Q: The target is a DUF503 domain-containing protein from a Latescibacteria bacterium: MIVASLRVEILLPGCASLKQKRFVLASLKARLRNRFNVSVCENDFQDKWQRSELAVAAAATDMRGARTVSDQVLEFLEREPRIVLCGHERNFY

The starting design is a 93-residue minibinder: EKKLSPDVREVLYQLIDEAKEQLDENKDNPKAVRFAKKLIAVAKFILKDGDHSDTSAFIDTVFYLTEKLMKEIPDEDSGGLKKLKKKLKKLVQ

In silico complex, binder last:
Amino acid sequence: MIVASLRVEILLPGCASLKQKRFVLASLKARLRNRFNVSVCENDFQDKWQRSELAVAAAATDMRGARTVSDQVLEFLEREPRIVLCGHERNFY
Amino acid sequence: EKKLSPDVREVLYQLIDEAKEQLDENKDNPKAVRFAKKLIAVAKFILKDGDHSDTSAFIDTVFYLTEKLMKEIPDEDSGGLKKLKKKLKKLVQ
Repeated sequence: MIVASLRVEILLPGCASLKQKRFVLASLKARLRNRFNVSVCENDFQDKWQRSELAVAAAATDMRGARTVSDQVLEFLEREPRIVLCGHERNFY
Repeated sequence: EKKLSPDVREVLYQLIDEAKEQLDENKDNPKAVRFAKKLIAVAKFILKDGDHSDTSAFIDTVFYLTEKLMKEIPDEDSGGLKKLKKKLKKLVQ
């Protein structure tokens, strides 16, 4: 069993309130959970309107599966128009 | 918390103007549109006088998005972005 771990830094440039940010993040987290077999949470910057760090974890049978799912998550986030993916840290356990 | 130099701010404004031009000229390429909009958003975020404790990471994101946009537009149209990227790199070294 391999666990893929992603820590992603994002900007939400269209957000003008914490309420708007929470709406966008709730939508994004739900879509991640529905599309991929992942756990996701907001790891930092809960007090910033236009910034967040998301933590995403996926269990896979092997390294190939762990790379595939984490690559798919990163591509999904890169395509999301409401955010800017500014960087990520990927680890395998 | 450091403030941006006037020269860096000027380059960021110029980069926004160039990215807007490429956005308009490349409306039929979804990747070019996506990278241009995100580049504009990050550059505007840096200029907005937010949390600058880690401004270098946001500057690195500007370099990344500029490179991605350059790859999606014709080589003959990328000269402005290339010049501004070089100028920014020189200023932050």

Where do they meet?

A: The target site spans strand residues Glu9, Leu11, Arg51 and Val84 to His88, neighbouring loops, and a helix carrying Glu78 and Arg79. The binder approaches with its second and third helices. All structures and outcomes here are computed, not measured.

Q: In the first round, does K38L make a stronger or weaker predicted binder?

A: Weaker. Binder Lys38, in helix 2, hydrogen-bonds to the backbone of target Glu78, Glu80 and Ile83 and rests against Val84. Leucine cannot make those bonds, which may explain why no reliable pose emerges. The starting design remains the baseline.

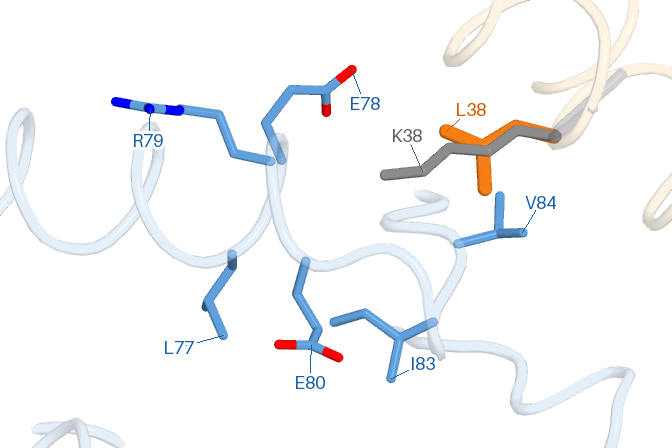
K38L overlaid on the earlier pose near target Glu78, Glu80 and Ile83, with the old side chain gray, the new one orange and target residues blue. Only one of the repeated predictions is pictured each time, with dashes for its possible hydrogen bonds; some don't hold up in repeat predictions, and the text doesn't count them.

Q: Does Q22L+D60R+L65Q reduce predicted binding?

A: No, it increases it, and this becomes the baseline. In helix 3, binder Asp60 had no lasting contact, whereas Arg60 forms a salt bridge with target Glu9 and touches Cys86, despite the like charge of nearby Arg51. Binder Leu65 only grazed target Val84; Gln65 packs against it and hydrogen-bonds to the Leu85 backbone. Position 22, in helix 1, makes no stable contact either way. The new polar pairings plausibly help, but the mutations share the credit.

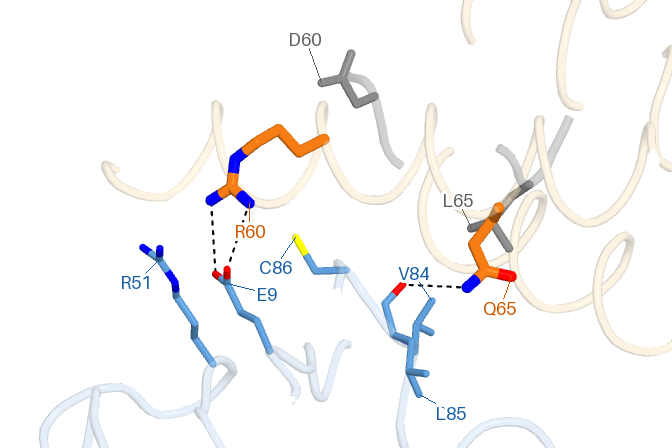
D60R and L65Q with target Glu9, Arg51, Val84, Leu85 and Cys86.

Q: Would the R60Y variant be expected to lose grip?

A: Yes, its grip would loosen, and its placement becomes uncertain. Tyrosine lacks the charge that pairs binder Arg60 with target Glu9, a likely cause. Arg60 stays.

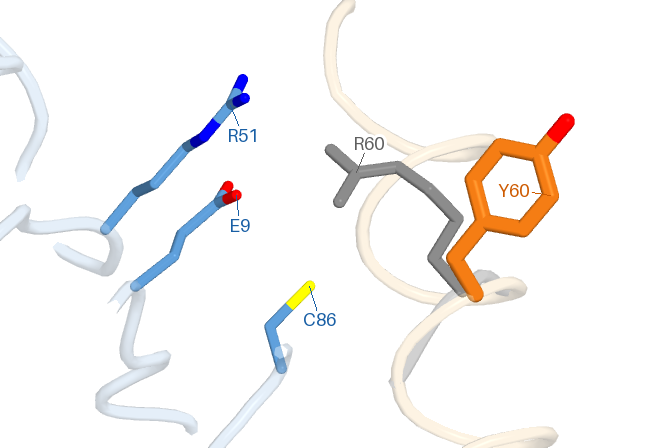
R60Y overlaid on the earlier pose near target Glu9, Arg51 and Cys86.

Q: What does D54E do to predicted engagement?

A: Probably nothing, so the baseline stands. Asp54, in a binder loop, forms a salt bridge with target Arg51. The longer glutamate keeps it and also reaches target Lys48, though the extra bridge brings no evident gain.

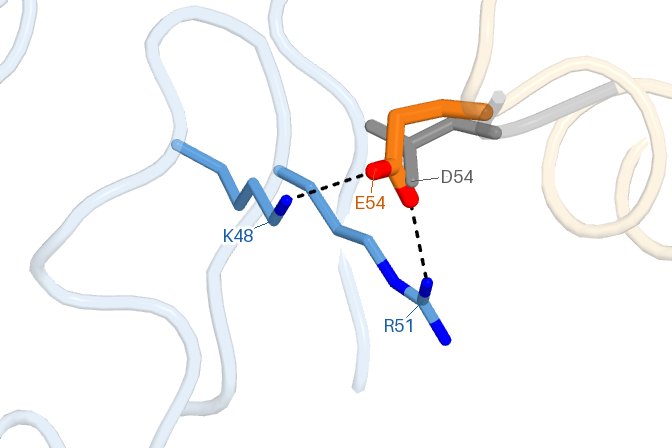
D54E with target Lys48 and Arg51.

Q: Is a K38R binder predicted to be stronger or weaker?

A: Much weaker, with no dependable pose, so Lys38 stays. Arginine keeps the charge, but its broad, flat tip may not fit where lysine's compact amine meets the target backbone.

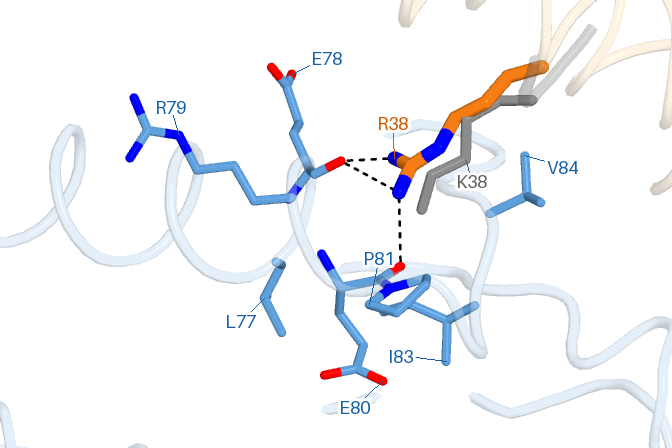
K38R with target Glu78, Glu80, Ile83 and Val84.

Q: Does K38R+F45M+D54K reduce modelled binding?

A: Yes, sharply, and the variant is dropped without a credible pose. Besides replacing Lys38, it removes the helix 2 ring of Phe45 from target Pro13 and Gln50, and reverses the charge facing target Arg51. K38R alone already causes a large loss, so the other mutations cannot be judged.

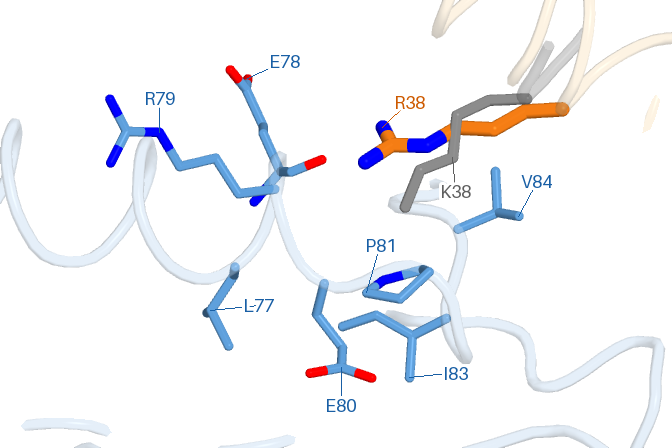
K38R overlaid on the earlier pose near target Glu78, Glu80 and Ile83.

Q: Would D54L cost the binder grip in the predictions?

A: Yes, its grip would loosen. Leucine still lies against target Arg51 but forms no salt bridge. Since glutamate is tolerated, negative charge seems to be what counts here. Asp54 stays.

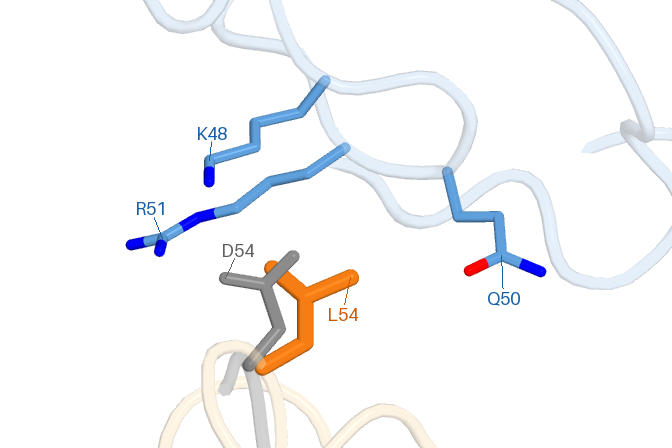
D54L with target Lys48, Gln50 and Arg51.

Q: What is the predicted consequence of V42I+R60Y+K68H?

A: Far weaker engagement and no settled pose, leaving the baseline unchanged. In the baseline, Val42 of helix 2 touches target Val84, Arg60 pairs with target Glu9, and Lys68 of helix 3 pairs with target Glu78. The loss exceeds that of R60Y alone, but added bulk at 42 and lost charge at 68 cannot be separated.

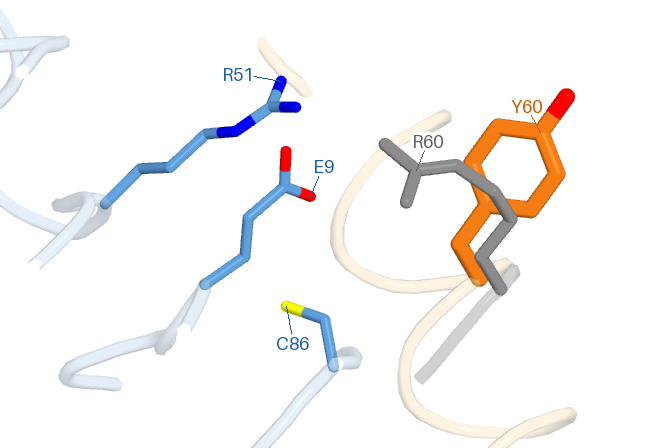
R60Y with target Glu9, Arg51 and Cys86.

Q: Would you expect R60I to bind more strongly or more weakly?

A: More weakly, so it is set aside. Isoleucine makes no lasting target contact, and binder Tyr64 shifts its hydrogen bond from target His88 to Glu78. As with tyrosine at 60, losing the bridge to target Glu9 is the likely cost.

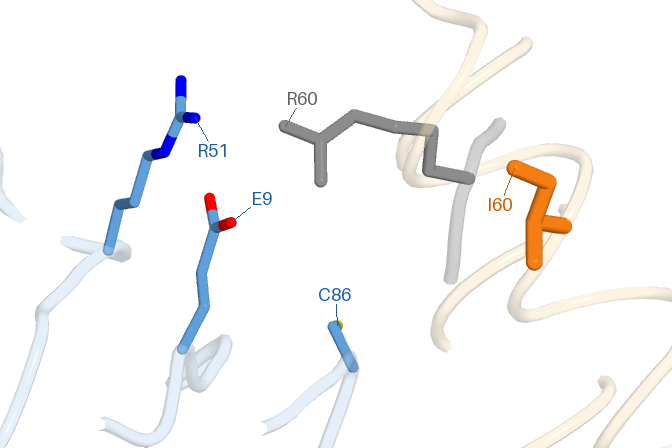
R60I with target Glu9, Arg51 and Cys86.

Q: Does A57S lower predicted binding?

A: Yes, it does, and Ala57 stays. This helix 3 alanine sits against target Arg51. Serine keeps that contact and adds hydrogen bonds to target Glu9 and Arg51, so the contacts do not explain the loss.

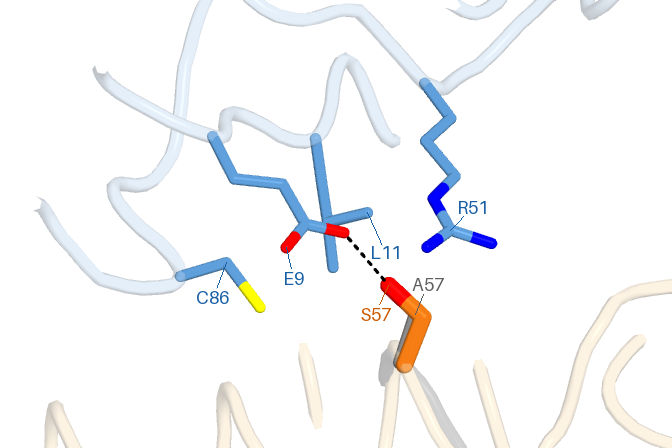
A57S with target Glu9, Leu11, Arg51 and Cys86.

Q: Is F58I expected to loosen the binder's grip?

A: No, its grip stays about the same, as does the baseline. Phenylalanine and isoleucine both pack against target Leu11 from helix 3, suggesting that a ring is unnecessary.

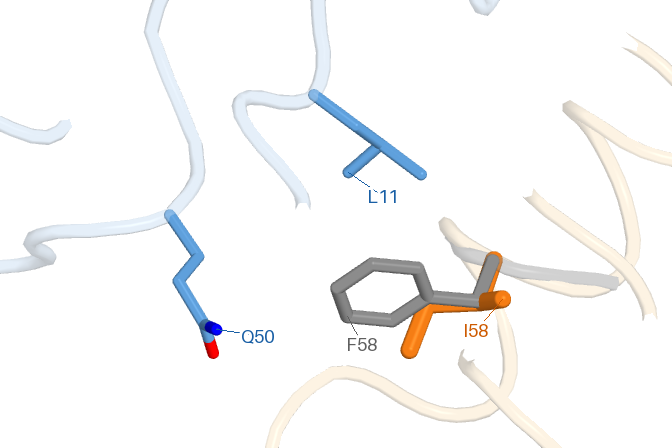
F58I with target Leu11 and Gln50.

Q: Predict the consequence of F58R for engagement.

A: Probably much stronger engagement, and this is the new baseline. Like Phe58, arginine packs on target Leu11, but it also hydrogen-bonds to target Gln50. A long carbon stem with a polar tip seems to suit this mixed surface. Elsewhere, binder Asp54 gains a salt bridge to target Lys48 and binder Tyr64 settles against target His88, while Lys38 loses its bond to the target's Glu78 backbone.

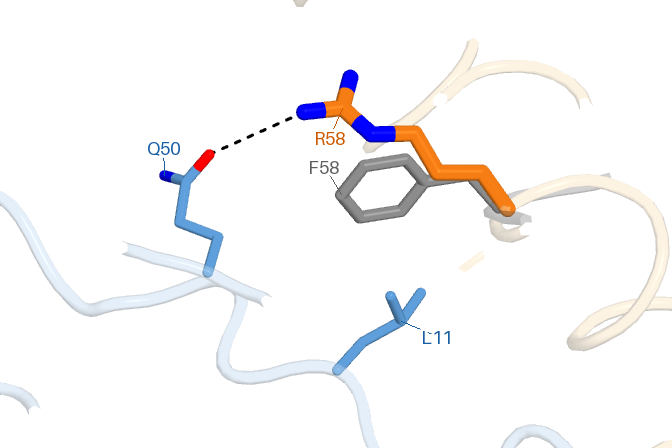
F58R with target Leu11 and Gln50.

Q: Does Y64H give a stronger or weaker predicted binder?

A: Far weaker, so Tyr64 stays. From helix 3, it lies along target Leu85, Cys86, Gly87 and His88 and hydrogen-bonds to His88. Histidine touches only Cys86, apparently too small to cover this strand. Binder Asp54 also loses target Lys48, although Lys38 regains the target's Glu78 backbone.

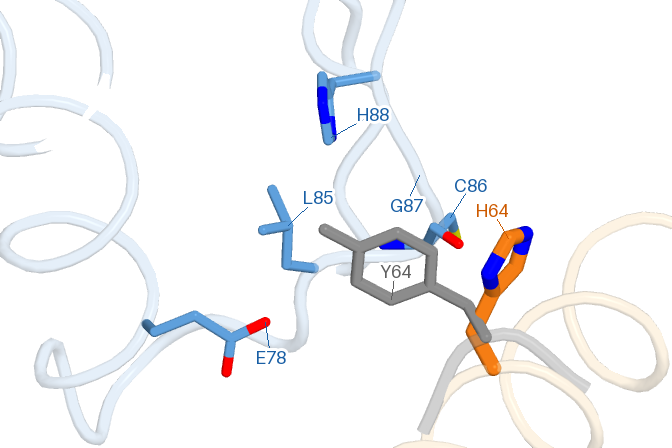
Y64H with target Glu78 and Leu85 through His88.

Q: Does D54E+Y64E+K68R reduce computed binding?

A: Yes, greatly; no trustworthy pose remains, and it is not kept. The charges facing target Lys48, Arg51 and Glu78 are preserved, but an acid replaces the ring covering the target strand. That loss is a plausible cause given Y64H, though it is not isolated here.

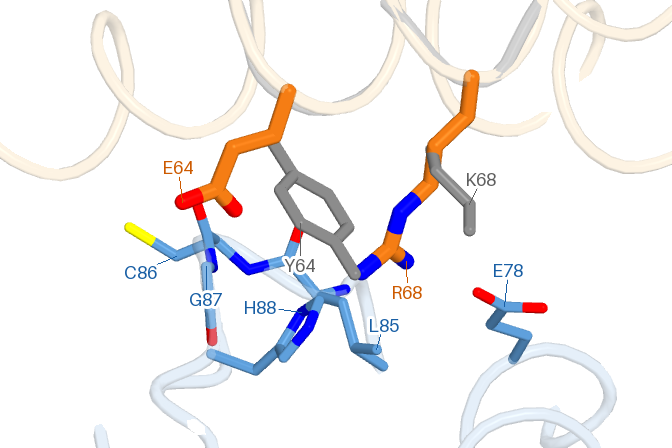
Y64E and K68R overlaid on the earlier pose near target Glu78 and Leu85 through His88.

Q: Would K38M+T61M+K68E lose grip in the model?

A: Yes, severely, with no convincing pose, so the baseline holds. Met38 cannot replace lysine's bonds to the target backbone, and Glu68 puts an acid where lysine paired with target Glu78. Met61 adds bulk in helix 3, where threonine touches target Leu11, Val84 and Cys86. Any of these could contribute.

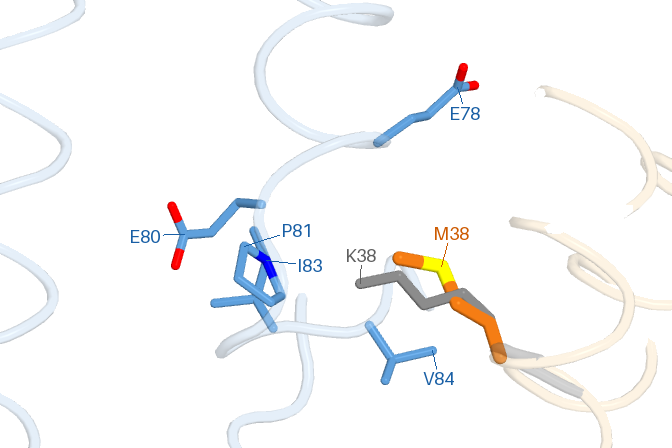
K38M overlaid on the earlier pose near target Glu78, Glu80 and Ile83.

Q: What is expected of T61A for engagement?

A: Probably stronger engagement, making it the baseline. Alanine gives up target Val84 but keeps Leu11 and Cys86. Binder Val42 now touches target Val84 and Tyr64 adds a hydrogen bond to target Glu78, while binder Lys38 and Arg60 lose their packing on Val84 and Cys86, respectively. A smaller, nonpolar side chain may let the helix seat better.

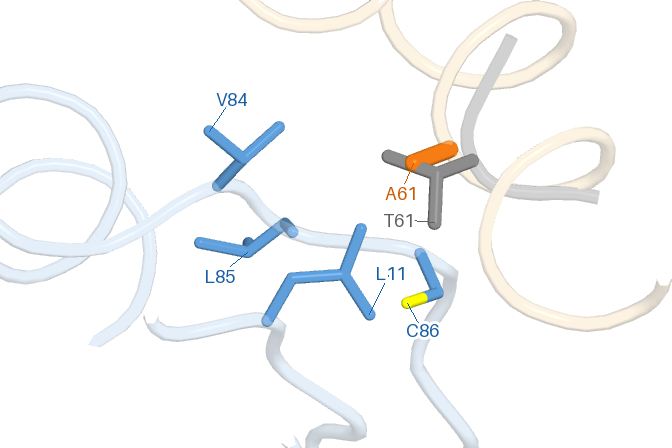
T61A with target Leu11, Val84, Leu85 and Cys86.

Q: Which design is best overall?

A: The one carrying Q22L+F58R+D60R+T61A+L65Q, predicted to bind far better than the start, with a confidently modelled interface: EKKLSPDVREVLYQLIDEAKELLDENKDNPKAVRFAKKLIAVAKFILKDGDHSDTSARIRAVFYQTEKLMKEIPDEDSGGLKKLKKKLKKLVQ

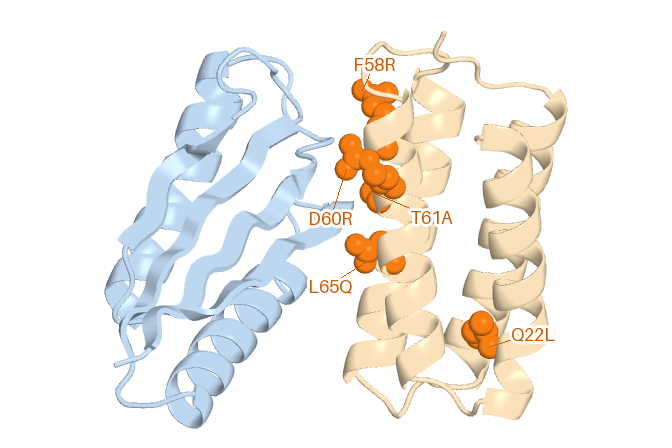
The final complex, with the target pale blue, the binder pale orange and side chains that differ from the start as orange spheres.

Q: What does this target want from a binder?

A: The predictions favor lysine at binder position 38 for the target backbone at Glu80 and Ile83, and tyrosine at 64 along the target's Leu85 to His88 strand. They favor arginine at 58, spanning target Leu11 and Gln50, arginine at 60 opposite Glu9, and an acid at 54 facing Lys48 and Arg51. Alanine suits 57 and 61. Binder Gln65 at the target's Leu85 backbone and Lys68 at Glu78 complete the polar pairings, though neither is varied alone.

The predictions argue against replacing Lys38, even with arginine, shrinking the ring at 64, or removing the charge at 54 or 60. Extra polar contacts are no guarantee either: Glu54 adds them without predicted gain, and Ser57 adds them at a predicted cost.